# Design review: a nanobody against ribosomal protein uL22

The target was bacterial large ribosomal subunit protein uL22: MEAICRARYLKISQKKMIRFINVVRGRRLDLVLEYLDTLPHKGAKYLAKALRSAYANLVNNKGSKAKMSEVFVKDIAVNQAFSLKRVMPRARGSADIIRRRFCSLYVVVSDELNSVKG

The starting nanobody (both chains numbered sequentially) was: QVQLVESGGGLVQSGDSLRLSCTASGRILSNLLVGWYRQAPGKRRELVADIFSSSRAAYADSVKGRFTISRDNTKDTVYLQMNSLKPEDTAVYYCNAADLYRGEAYWGKGTQVTVSS

Predicted starting complex, target first:
């Protein structure tokens, strides 16, 4: 069985999120989550939340009886979302423009023990 | 860049045991997600066993009950104990360490394991 989570409008750039893709894909979910929970990065928190949601879908919606120790991160994809320009008012007569970047995160978890994805 | 070094490979007969070791040049493995992979000729590299910080481990179905991954933090070393070896276990075995803090993965050059019948 496998289940997904789509997390849209994450307040982080695709570039910052994509660094997790190749290091976590194919690894055991419980080990990945334990490691991510130790990290201070905002991207690690977004990824951990998305993976937990995918696992909840696997158990609750797909009816899997697998524990996290029997589940793998099958796939992760990150897409660039839109960005917004935000005006930040400053002292009289000036303003800064800041750019808020967003991304979408798609994760797949599976209760099947895969040998390798190359 | 971190270089992993595997050791303990060799030529053995079916039913024999081997113990592989993985160490890192200039880096502590105790904080990383470490795994053993293998690649037989003409086949894809496959994850054999995986371990993080605790003694929790996962195994490929083909090696469950025969292989054990372990970590000795006093020696900063990760082991793969391979028992009841079969000719199908013949492959180059690679150590991999994933550093999720840096978003980096490190590979060793591999050690050959050959199991004759």
């Amino acid at each position: 069985m496998e289940a997904i989570c789509r997390a849209r409008y994450l307040k982080i750039s695709q570039k910052k999120m994509i660094r997790f893709i190749n290091v976590v894909r194919g690894r055991r979910l419980d080990l990945v989550l334990e490691y991510l929970d130790t990290l201070p990065h905002k991207g690690a928190k977004y990824l951990a939340k998305a993976l937990r949601s995918a696992y909840a879908n696997l158990v609750n919606n797909k009816g899997s009886k697998a524990k996290m120790s029997e589940v793998f991160v099958k796939d992760i994809a990150v897409n660039q979302a839109f960005s917004l320009k935000r005006v930040m008012p400053r002292a009289r007569g000036s303003a800064d423009i800041i750019r808020r970047r967003f991304c979408s995160l798609y994760v797949v978890v599976s209760d099947e023990l895969n040998s390798v994805k190359g | 860049q971190v270089q992993l070094v595997e050791s303990g490979g060799g030529l053995v007969q079916s039913g024999d045991s081997l113990r592989l070791s993985c160490t890192a040049s200039g880096r502590i493995l105790s904080n990383l997600l470490v795994g053993w992979y293998r690649q037989a000729p003409g086949k894809r590299r496959e994850l054999v066993a995986d371990i993080f910080s605790s003694s929790r481990a996962a195994y490929a179905d083909s090696v469950k009950g025969r292989f054990t991954i372990s970590r000795d933090n006093t020696k900063d070393t990760v082991y793969l104990q391979m028992n009841s070896l079969k000719p199908e276990d013949t492959a180059v075995y690679y150590c991999n360490a994933a550093d999720l803090y840096r978003g980096e993965a490190y590979w060793g050059k591999g050690t050959q394991v050959t199991v004759s019948s």

All structures and binding outcomes here were computed, and none was measured.

## 1. Arg56 to Trp and Ala58 to Ser

In the nanobody's CDR2, Arg56 formed a salt bridge with target Glu34, and Ala58 lay against target Arg28. Mutating both rendered the binder far less potent in the prediction, and the parent was kept. The variant could not be placed reliably on the target. Replacing a charge partner with a bulky, neutral indole was a plausible cause, though Ser58 may have contributed.

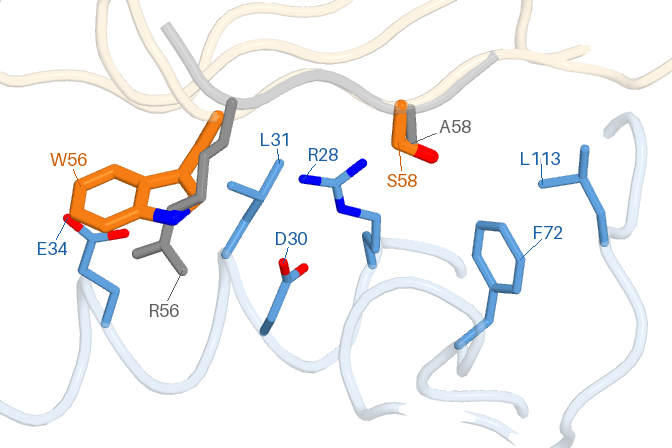
Arg56 to Trp and Ala58 to Ser overlaid on the parent's pose near target Arg28 and Glu34, with old side chains gray, new ones orange and target residues blue. Throughout, dashed lines are the polar contacts of just the one model drawn; the text goes by what most predictions agree on, which may be fewer bonds.

## 2. Phe52 to Asn and Arg56 to Lys

CDR2 Phe52 rested on target Glu34 and Tyr35, while Arg56 paired with Glu34. With these mutations applied, predicted binding was reduced, so neither was retained. Lys56 preserved the salt bridge, Asn52 hydrogen-bonded to Glu34, and both touched target Leu31. Since the charge pair survived, lost aromatic packing against Tyr35 seemed the likelier cost.

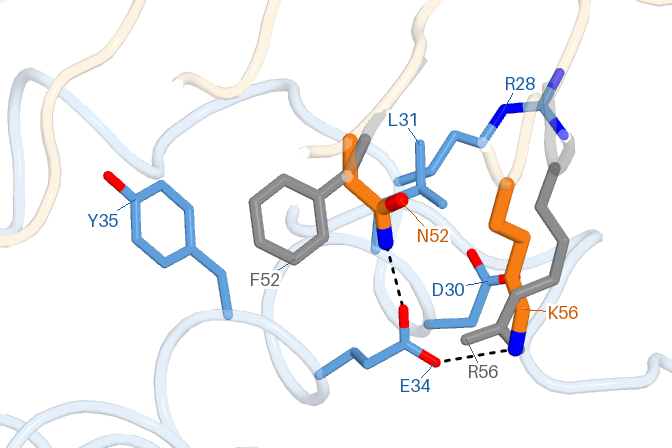
Phe52 to Asn and Arg56 to Lys beside target Leu31, Glu34 and Tyr35.

## 3. Ser55 to Asp and Ala98 to Gly

Ser55 in CDR2 had no consistent target contact, and Ala98 in CDR3 grazed target Val23, Arg27 and Tyr35. After these mutations, the binder was predicted to bind more loosely, and the parent stood. Asp55 stayed clear of the target, Gly98 made a backbone hydrogen bond to Tyr35, and binder Arg56 and Leu100 gained packing. Those gains did not explain the decline, which might have reflected a more flexible CDR3 or added negative charge near the target's acidic residues.

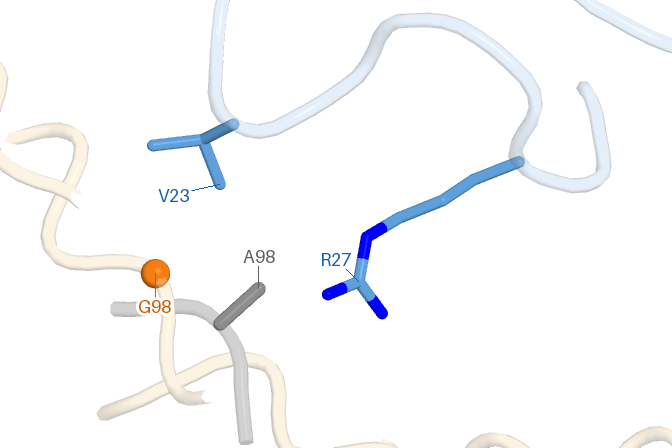
Ala98 to Gly near target Val23 and Arg27.

## 4. Asn96 to Glu

Asn96, at the base of CDR3, hydrogen-bonded to target Arg27. According to the prediction, glutamate made the binder far worse at holding the target, and it was dropped. No dependable pose emerged. Although glutamate can pair with arginine, binder Asp50 already did so, and a second, longer acid may have crowded the site or repelled it.

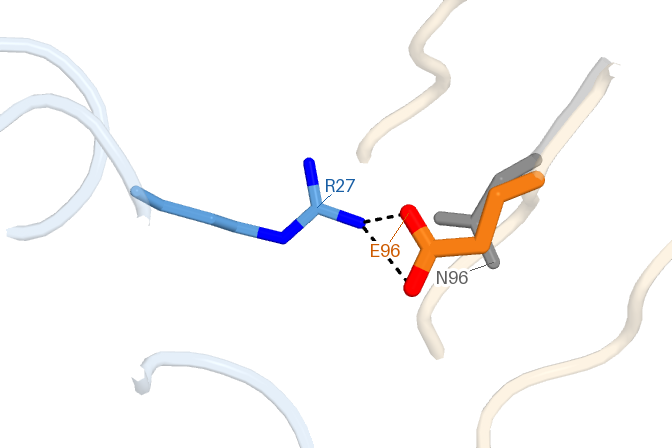
Asn96 to Glu beside target Arg27.

## 5. Ala98 to Val

The methyl group of CDR3 Ala98 only brushed target Val23, Arg27 and Tyr35. Valine rendered the modelled binder neither more nor less potent, so alanine stayed. Val98 packed against Val23 and formed a backbone hydrogen bond to Tyr35. There was apparently room for a small branched side chain, but little reward for it.

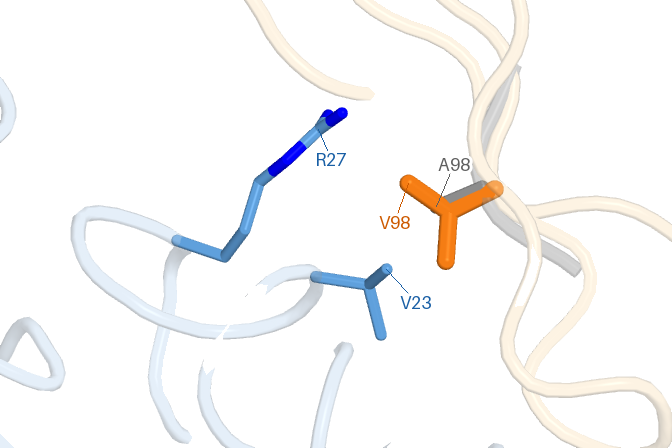
Ala98 to Val next to target Val23 and Arg27.

## 6. Ile28 to Thr and Arg102 to Tyr

Neither Ile28 in CDR1 nor Arg102 in CDR3 touched the target consistently. With both mutations applied, computed binding was enhanced, and this variant became the parent. Thr28 remained out of contact, while position 102 gained a backbone hydrogen bond to target Arg19. Removing a positive charge near that arginine may have let the loop approach, although the two mutations were not tested separately.

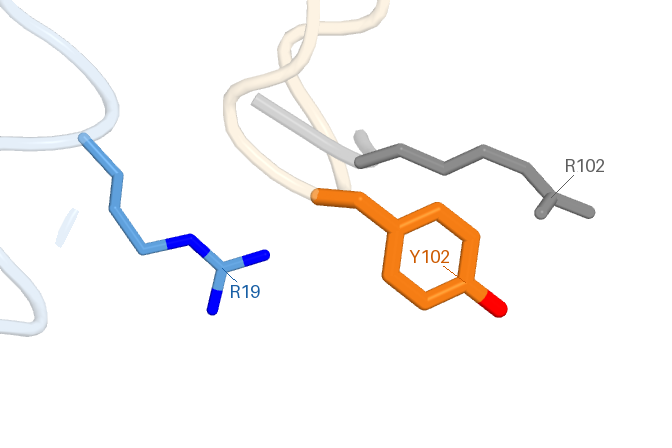
Arg102 to Tyr with target Arg19.

## 7. Leu32 to Met and Ser54 to Arg

CDR1 Leu32 skimmed target Tyr35, and CDR2 Ser54 hydrogen-bonded to target Glu34. After the two mutations, the binder was expected to bind less tightly, and both were discarded. Met32 touched Tyr35 just as lightly, while Arg54 hardly met Glu34 and formed no salt bridge. A short hydroxyl probably fitted this spacing better than a long, charged side chain.

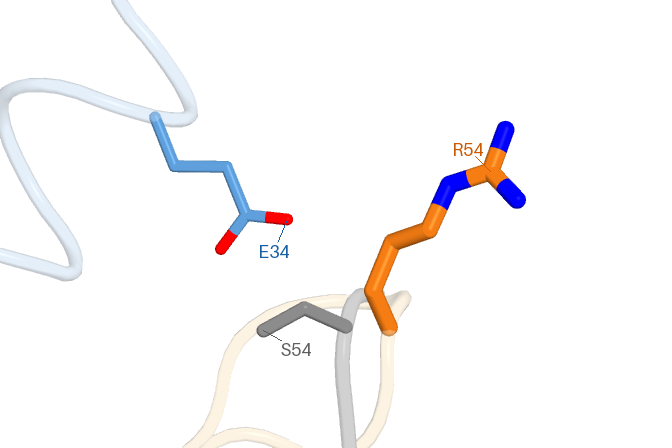
Ser54 to Arg near target Glu34.

## 8. Ser53 to Pro

Ser53 in CDR2 made only glancing contact with target Glu34. According to the prediction, proline made the binder better at holding the target, and it was carried forward. Pro53 packed against target Tyr35, and the interface shifted around it. Binder Phe52 gained contact with target Arg27 and Leu31, and framework Tyr37 hydrogen-bonded to Arg27. In exchange, binder Leu33 and Asp50 left Leu31, and binder Asn31 lost a backbone hydrogen bond to Tyr35. Proline probably offered the tyrosine a nonpolar surface while stiffening the loop.

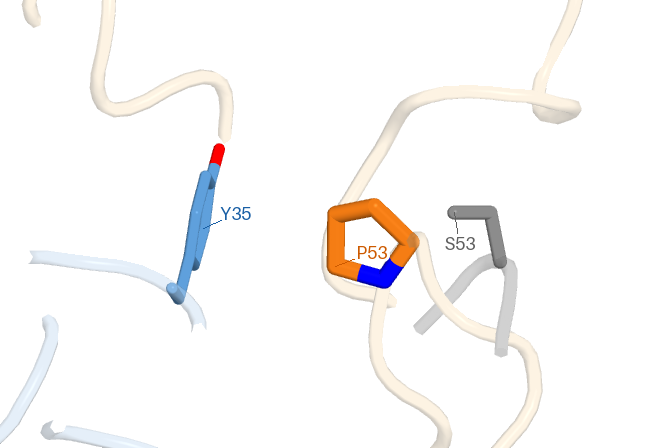
Ser53 to Pro beside target Tyr35, with the old binder superimposed on the new pose.

## 9. Tyr101 to Phe and Tyr102 to Gln

CDR3 Tyr101 lay along target Leu39, Pro40 and His41, with a backbone hydrogen bond to His41, while Tyr102 now only grazed target Arg19. The mutations rendered the binder much less potent in the model, leaving the parent unchanged. Phe101 retained only Pro40, and Gln102 still just brushed Arg19. The tyrosine hydroxyl may have helped seat residue 101 on this target loop, but an effect of Gln102 could not be excluded.

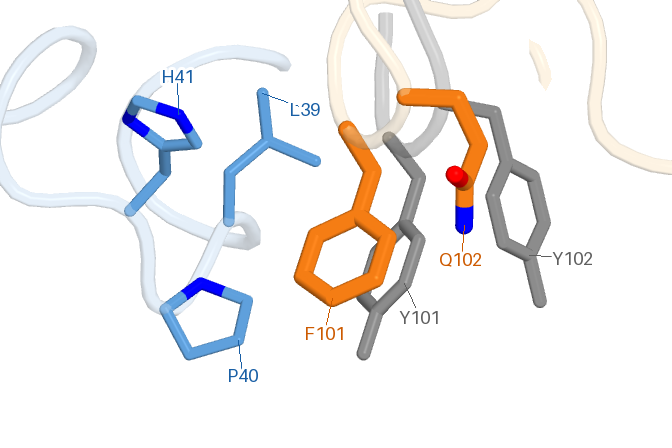
Tyr101 to Phe and Tyr102 to Gln, shown with target Leu39, Pro40 and His41.

## 10. Phe52 to Trp

By now, CDR2 Phe52 covered target Arg27, Leu31, Val32 and Tyr35. With tryptophan in its place, predicted binding was maintained, and the parent kept phenylalanine. Trp52 touched the same residues, suggesting that this largely nonpolar patch accepted either aromatic and that the smaller ring was enough.

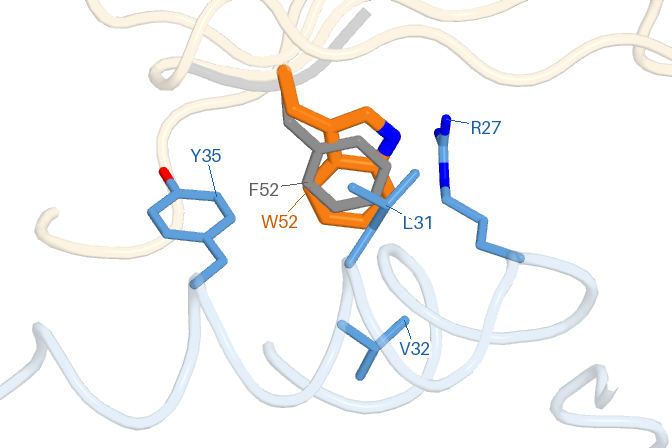
Phe52 to Trp among target Arg27, Leu31, Val32 and Tyr35.

## 11. Tyr101 to Arg

Tyr101 held CDR3 against target Leu39, Pro40 and His41. After its mutation to arginine, the binder was predicted to bind more loosely, so tyrosine remained. Arg101 made only faint contact with target Tyr35, Leu39 and His41 and lost the backbone hydrogen bond, although binder Leu100 picked up target Val24. A flexible, charged chain evidently could not replace the tyrosine's packing.

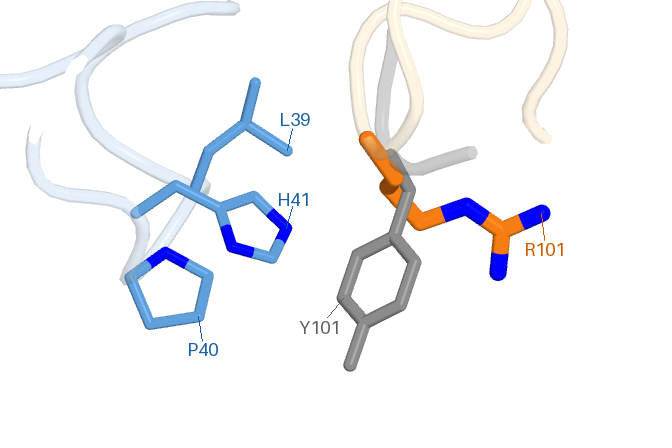
Tyr101 to Arg at target Leu39, Pro40 and His41.

## 12. Leu33 to Ile

CDR1 Leu33 sat against target Arg27 and Tyr35. According to the prediction, isoleucine made the binder worse at holding the target, and it was not adopted. Ile33 kept both partners, but the hydrogen bonds from binder Tyr37 to Arg27 and from the Leu100 backbone to Tyr35 disappeared. Binder Asn31 regained its bond to Tyr35, and Leu100 reached target Val24 and Leu36. Branching nearer the backbone may have nudged the interface into a less favorable fit.

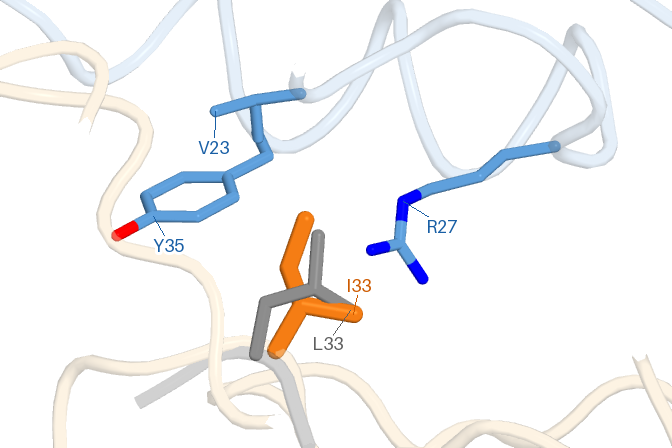
Leu33 to Ile near target Val23, Arg27 and Tyr35.

## 13. Asn31 to Ile and Leu100 to Val

CDR1 Asn31 lightly touched target Tyr35. CDR3 Leu100 nestled among target Phe20, Val23, Tyr35 and Leu39, with a backbone hydrogen bond to Tyr35. Together, the mutations rendered the binder far less potent by prediction, and neither was kept. Ile31 made no lasting contact. Val100 retained the packing partners but lost the hydrogen bond, and binder Tyr101 lost its bond to target His41. The shorter side chain may have pulled CDR3 out of position, though Ile31 could have shared responsibility.

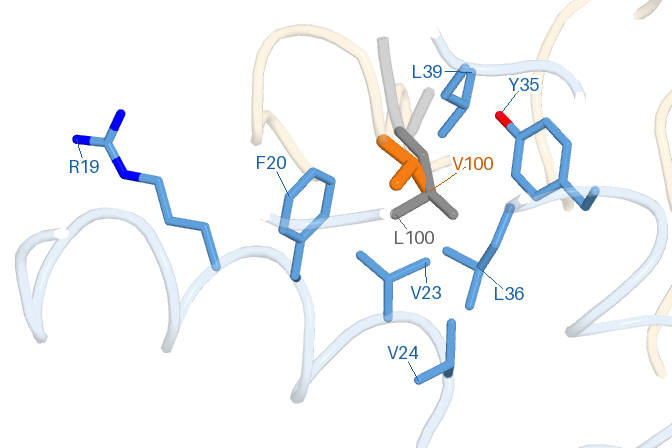
Leu100 to Val among target residues including Phe20, Val23, Tyr35 and Leu39.

## 14. Leu33 to Ile and Asp50 to Tyr

CDR1 Leu33 contacted target Arg27 and Tyr35, and CDR2 Asp50 formed a salt bridge with Arg27. With both mutations applied, modelled binding was much reduced, and the parent stood. Tyr50 lay on Arg27 and hydrogen-bonded to the backbone of target Arg28, while Ile33 kept only Tyr35. Binder Tyr37 and Leu100 again lost their hydrogen bonds, and Ala58 left Arg28. The decline exceeded that from Ile33 alone, suggesting that a bulky ring was a poor substitute for the charge pair.

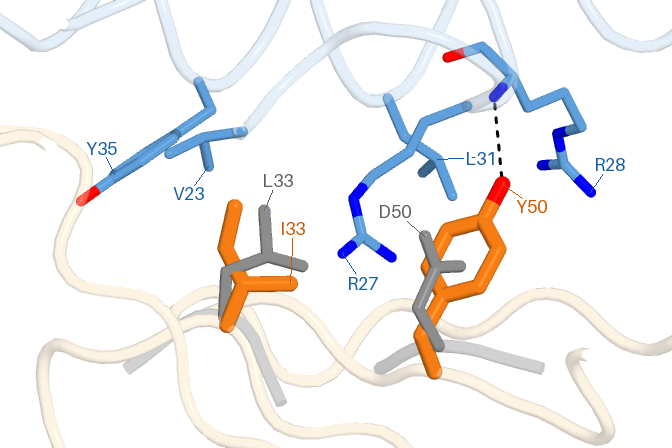
Leu33 to Ile and Asp50 to Tyr around target Arg27, Arg28 and Tyr35.

## 15. Leu32 to Phe and Ala105 to Asn

In this parent, neither CDR1 Leu32 nor CDR3 Ala105 had a stable target contact. After these mutations, the binder was predicted to bind tighter, and the variant became the new parent. Phe32 stayed off the target, and Asn105 merely grazed target Val23. The contacts did not explain the gain, although either mutation might have influenced loop shape.

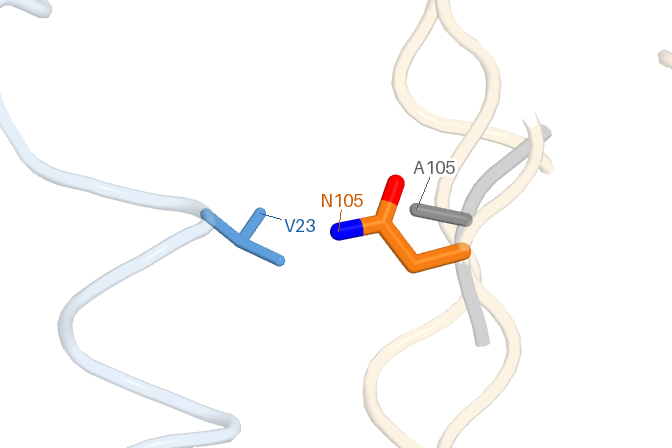
Ala105 to Asn near target Val23.

## 16. Asp50 to Ser and Ser54 to Gly

In CDR2, Asp50 paired with target Arg27, and Ser54 hydrogen-bonded to target Glu34. According to the prediction, the mutations made the binder much worse at holding the target, and both were rejected. Ser50 offered Arg27 only a neutral hydrogen bond, and Gly54 lost contact, while binder Leu33 gained target Val23. Weakening both polar anchors probably caused the decline, in unknown proportions.

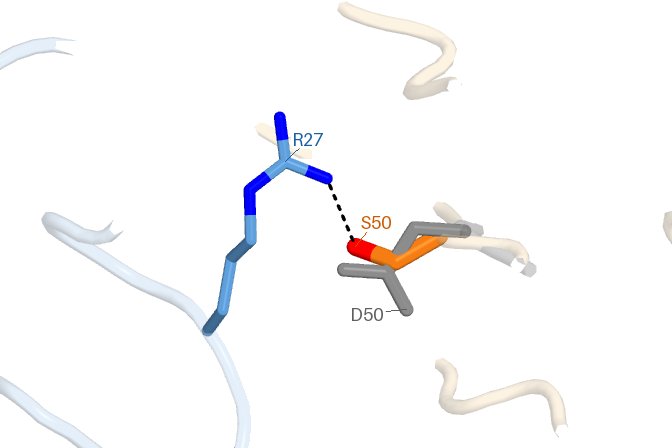
Asp50 to Ser beside target Arg27.

## 17. Tyr101 to Val and Tyr102 to His

CDR3 Tyr101 spanned target Leu39, Pro40 and His41, whereas Tyr102 no longer touched the target consistently. The mutations rendered the modelled binder far less potent, so both tyrosines stayed. Val101 kept only Leu39 and made a backbone hydrogen bond to target Arg19, which His102 brushed. Binder Ser54 and Leu100 lost their hydrogen bonds, and Phe52 left target Arg27. Valine was probably too short to span the loop, though His102 may also have mattered.

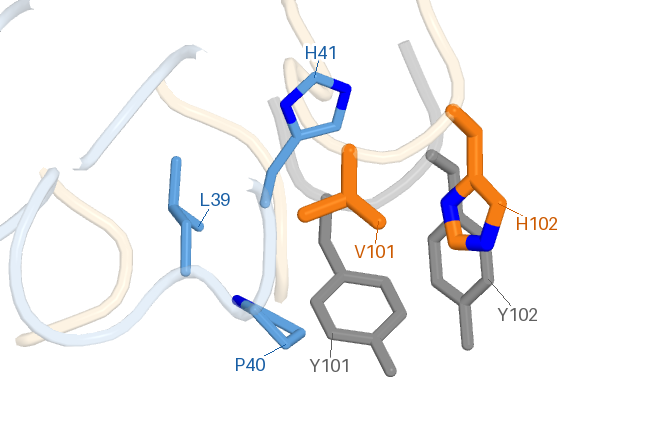
Tyr101 to Val and Tyr102 to His, shown with target Leu39, Pro40 and His41.

## 18. Gly35 to Gln and Tyr102 to Phe

Binder Gly35, at the end of CDR1, lay just within reach of target Arg27, and CDR3 Tyr102 had no persistent partner. With these mutations applied, predicted binding was greatly reduced, and the parent was retained. The complex could not be modelled with confidence. Glutamine may have filled space that Arg27 needed, but its effect was not separated from that of Phe102.

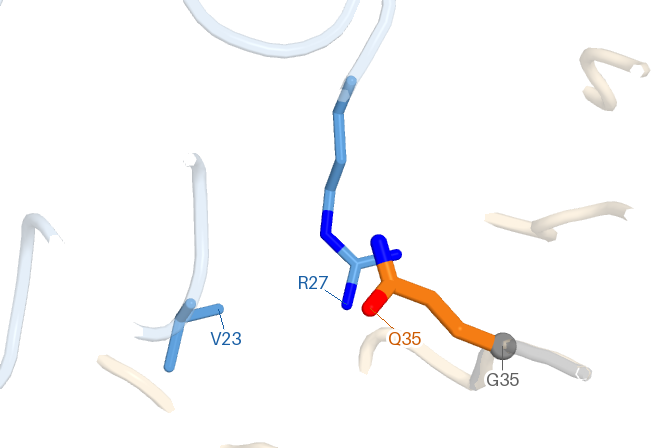
Gly35 to Gln overlaid on the parent's pose near target Val23 and Arg27.

## 19. Leu33 to Arg and Pro53 to Arg

CDR1 Leu33 rested on target Arg27 and Tyr35, and CDR2 Pro53 also lay against Tyr35. After both became arginine, the binder was expected to bind far more loosely, and neither mutation was kept. No reliable pose was found. The mutations probably spoiled nonpolar packing around Tyr35 while bringing positive charge close to Arg27.

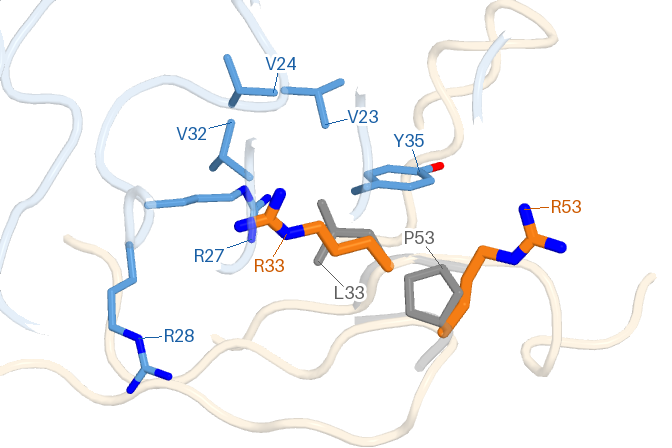
Leu33 to Arg and Pro53 to Arg overlaid on the parent's pose near target Arg27, Arg28 and Tyr35.

## The best design and what the target wanted

Variant 15 was the best overall, with a confidently modelled interface and far better predicted binding than the start. It carried Ile28 to Thr, Leu32 to Phe, Ser53 to Pro, Arg102 to Tyr and Ala105 to Asn.

Its sequence was: QVQLVESGGGLVQSGDSLRLSCTASGRTLSNFLVGWYRQAPGKRRELVADIFPSSRAAYADSVKGRFTISRDNTKDTVYLQMNSLKPEDTAVYYCNAADLYYGENYWGKGTQVTVSS

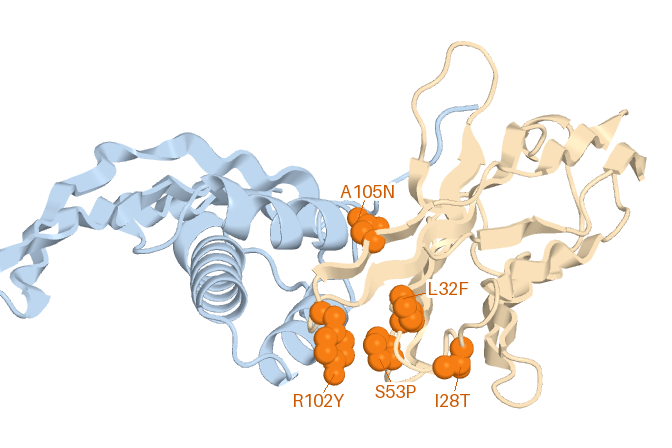
The final complex, with the target pale blue, the binder pale orange and side chains that differ from the start as orange spheres.

The predictions favored nonpolar packing around target Tyr35, supplied by binder Leu33, Pro53, Leu100 and an aromatic at 52, either Phe or Trp. Leu100 also reached target Phe20, Val23 and Leu39, while position 98 accepted Ala or Val. At 101, tyrosine suited the target's Leu39 to His41 loop better than any alternative tried.

Around that core, they favored matched polar partners. Target Arg27 took a salt bridge from binder Asp50 and a hydrogen bond from Tyr37, with small Gly35 nearby. Target Glu34 took a hydrogen bond from binder Ser54 and a salt bridge from Arg56, which also paired with target Asp30.

The predictions argued against an extra acid at binder position 96, isoleucine at 33 and arginine at 101. Paired mutations further cautioned against losing the charges at 50 and 56, shortening Leu100, enlarging Gly35 or placing arginine at 33, 53 or 54.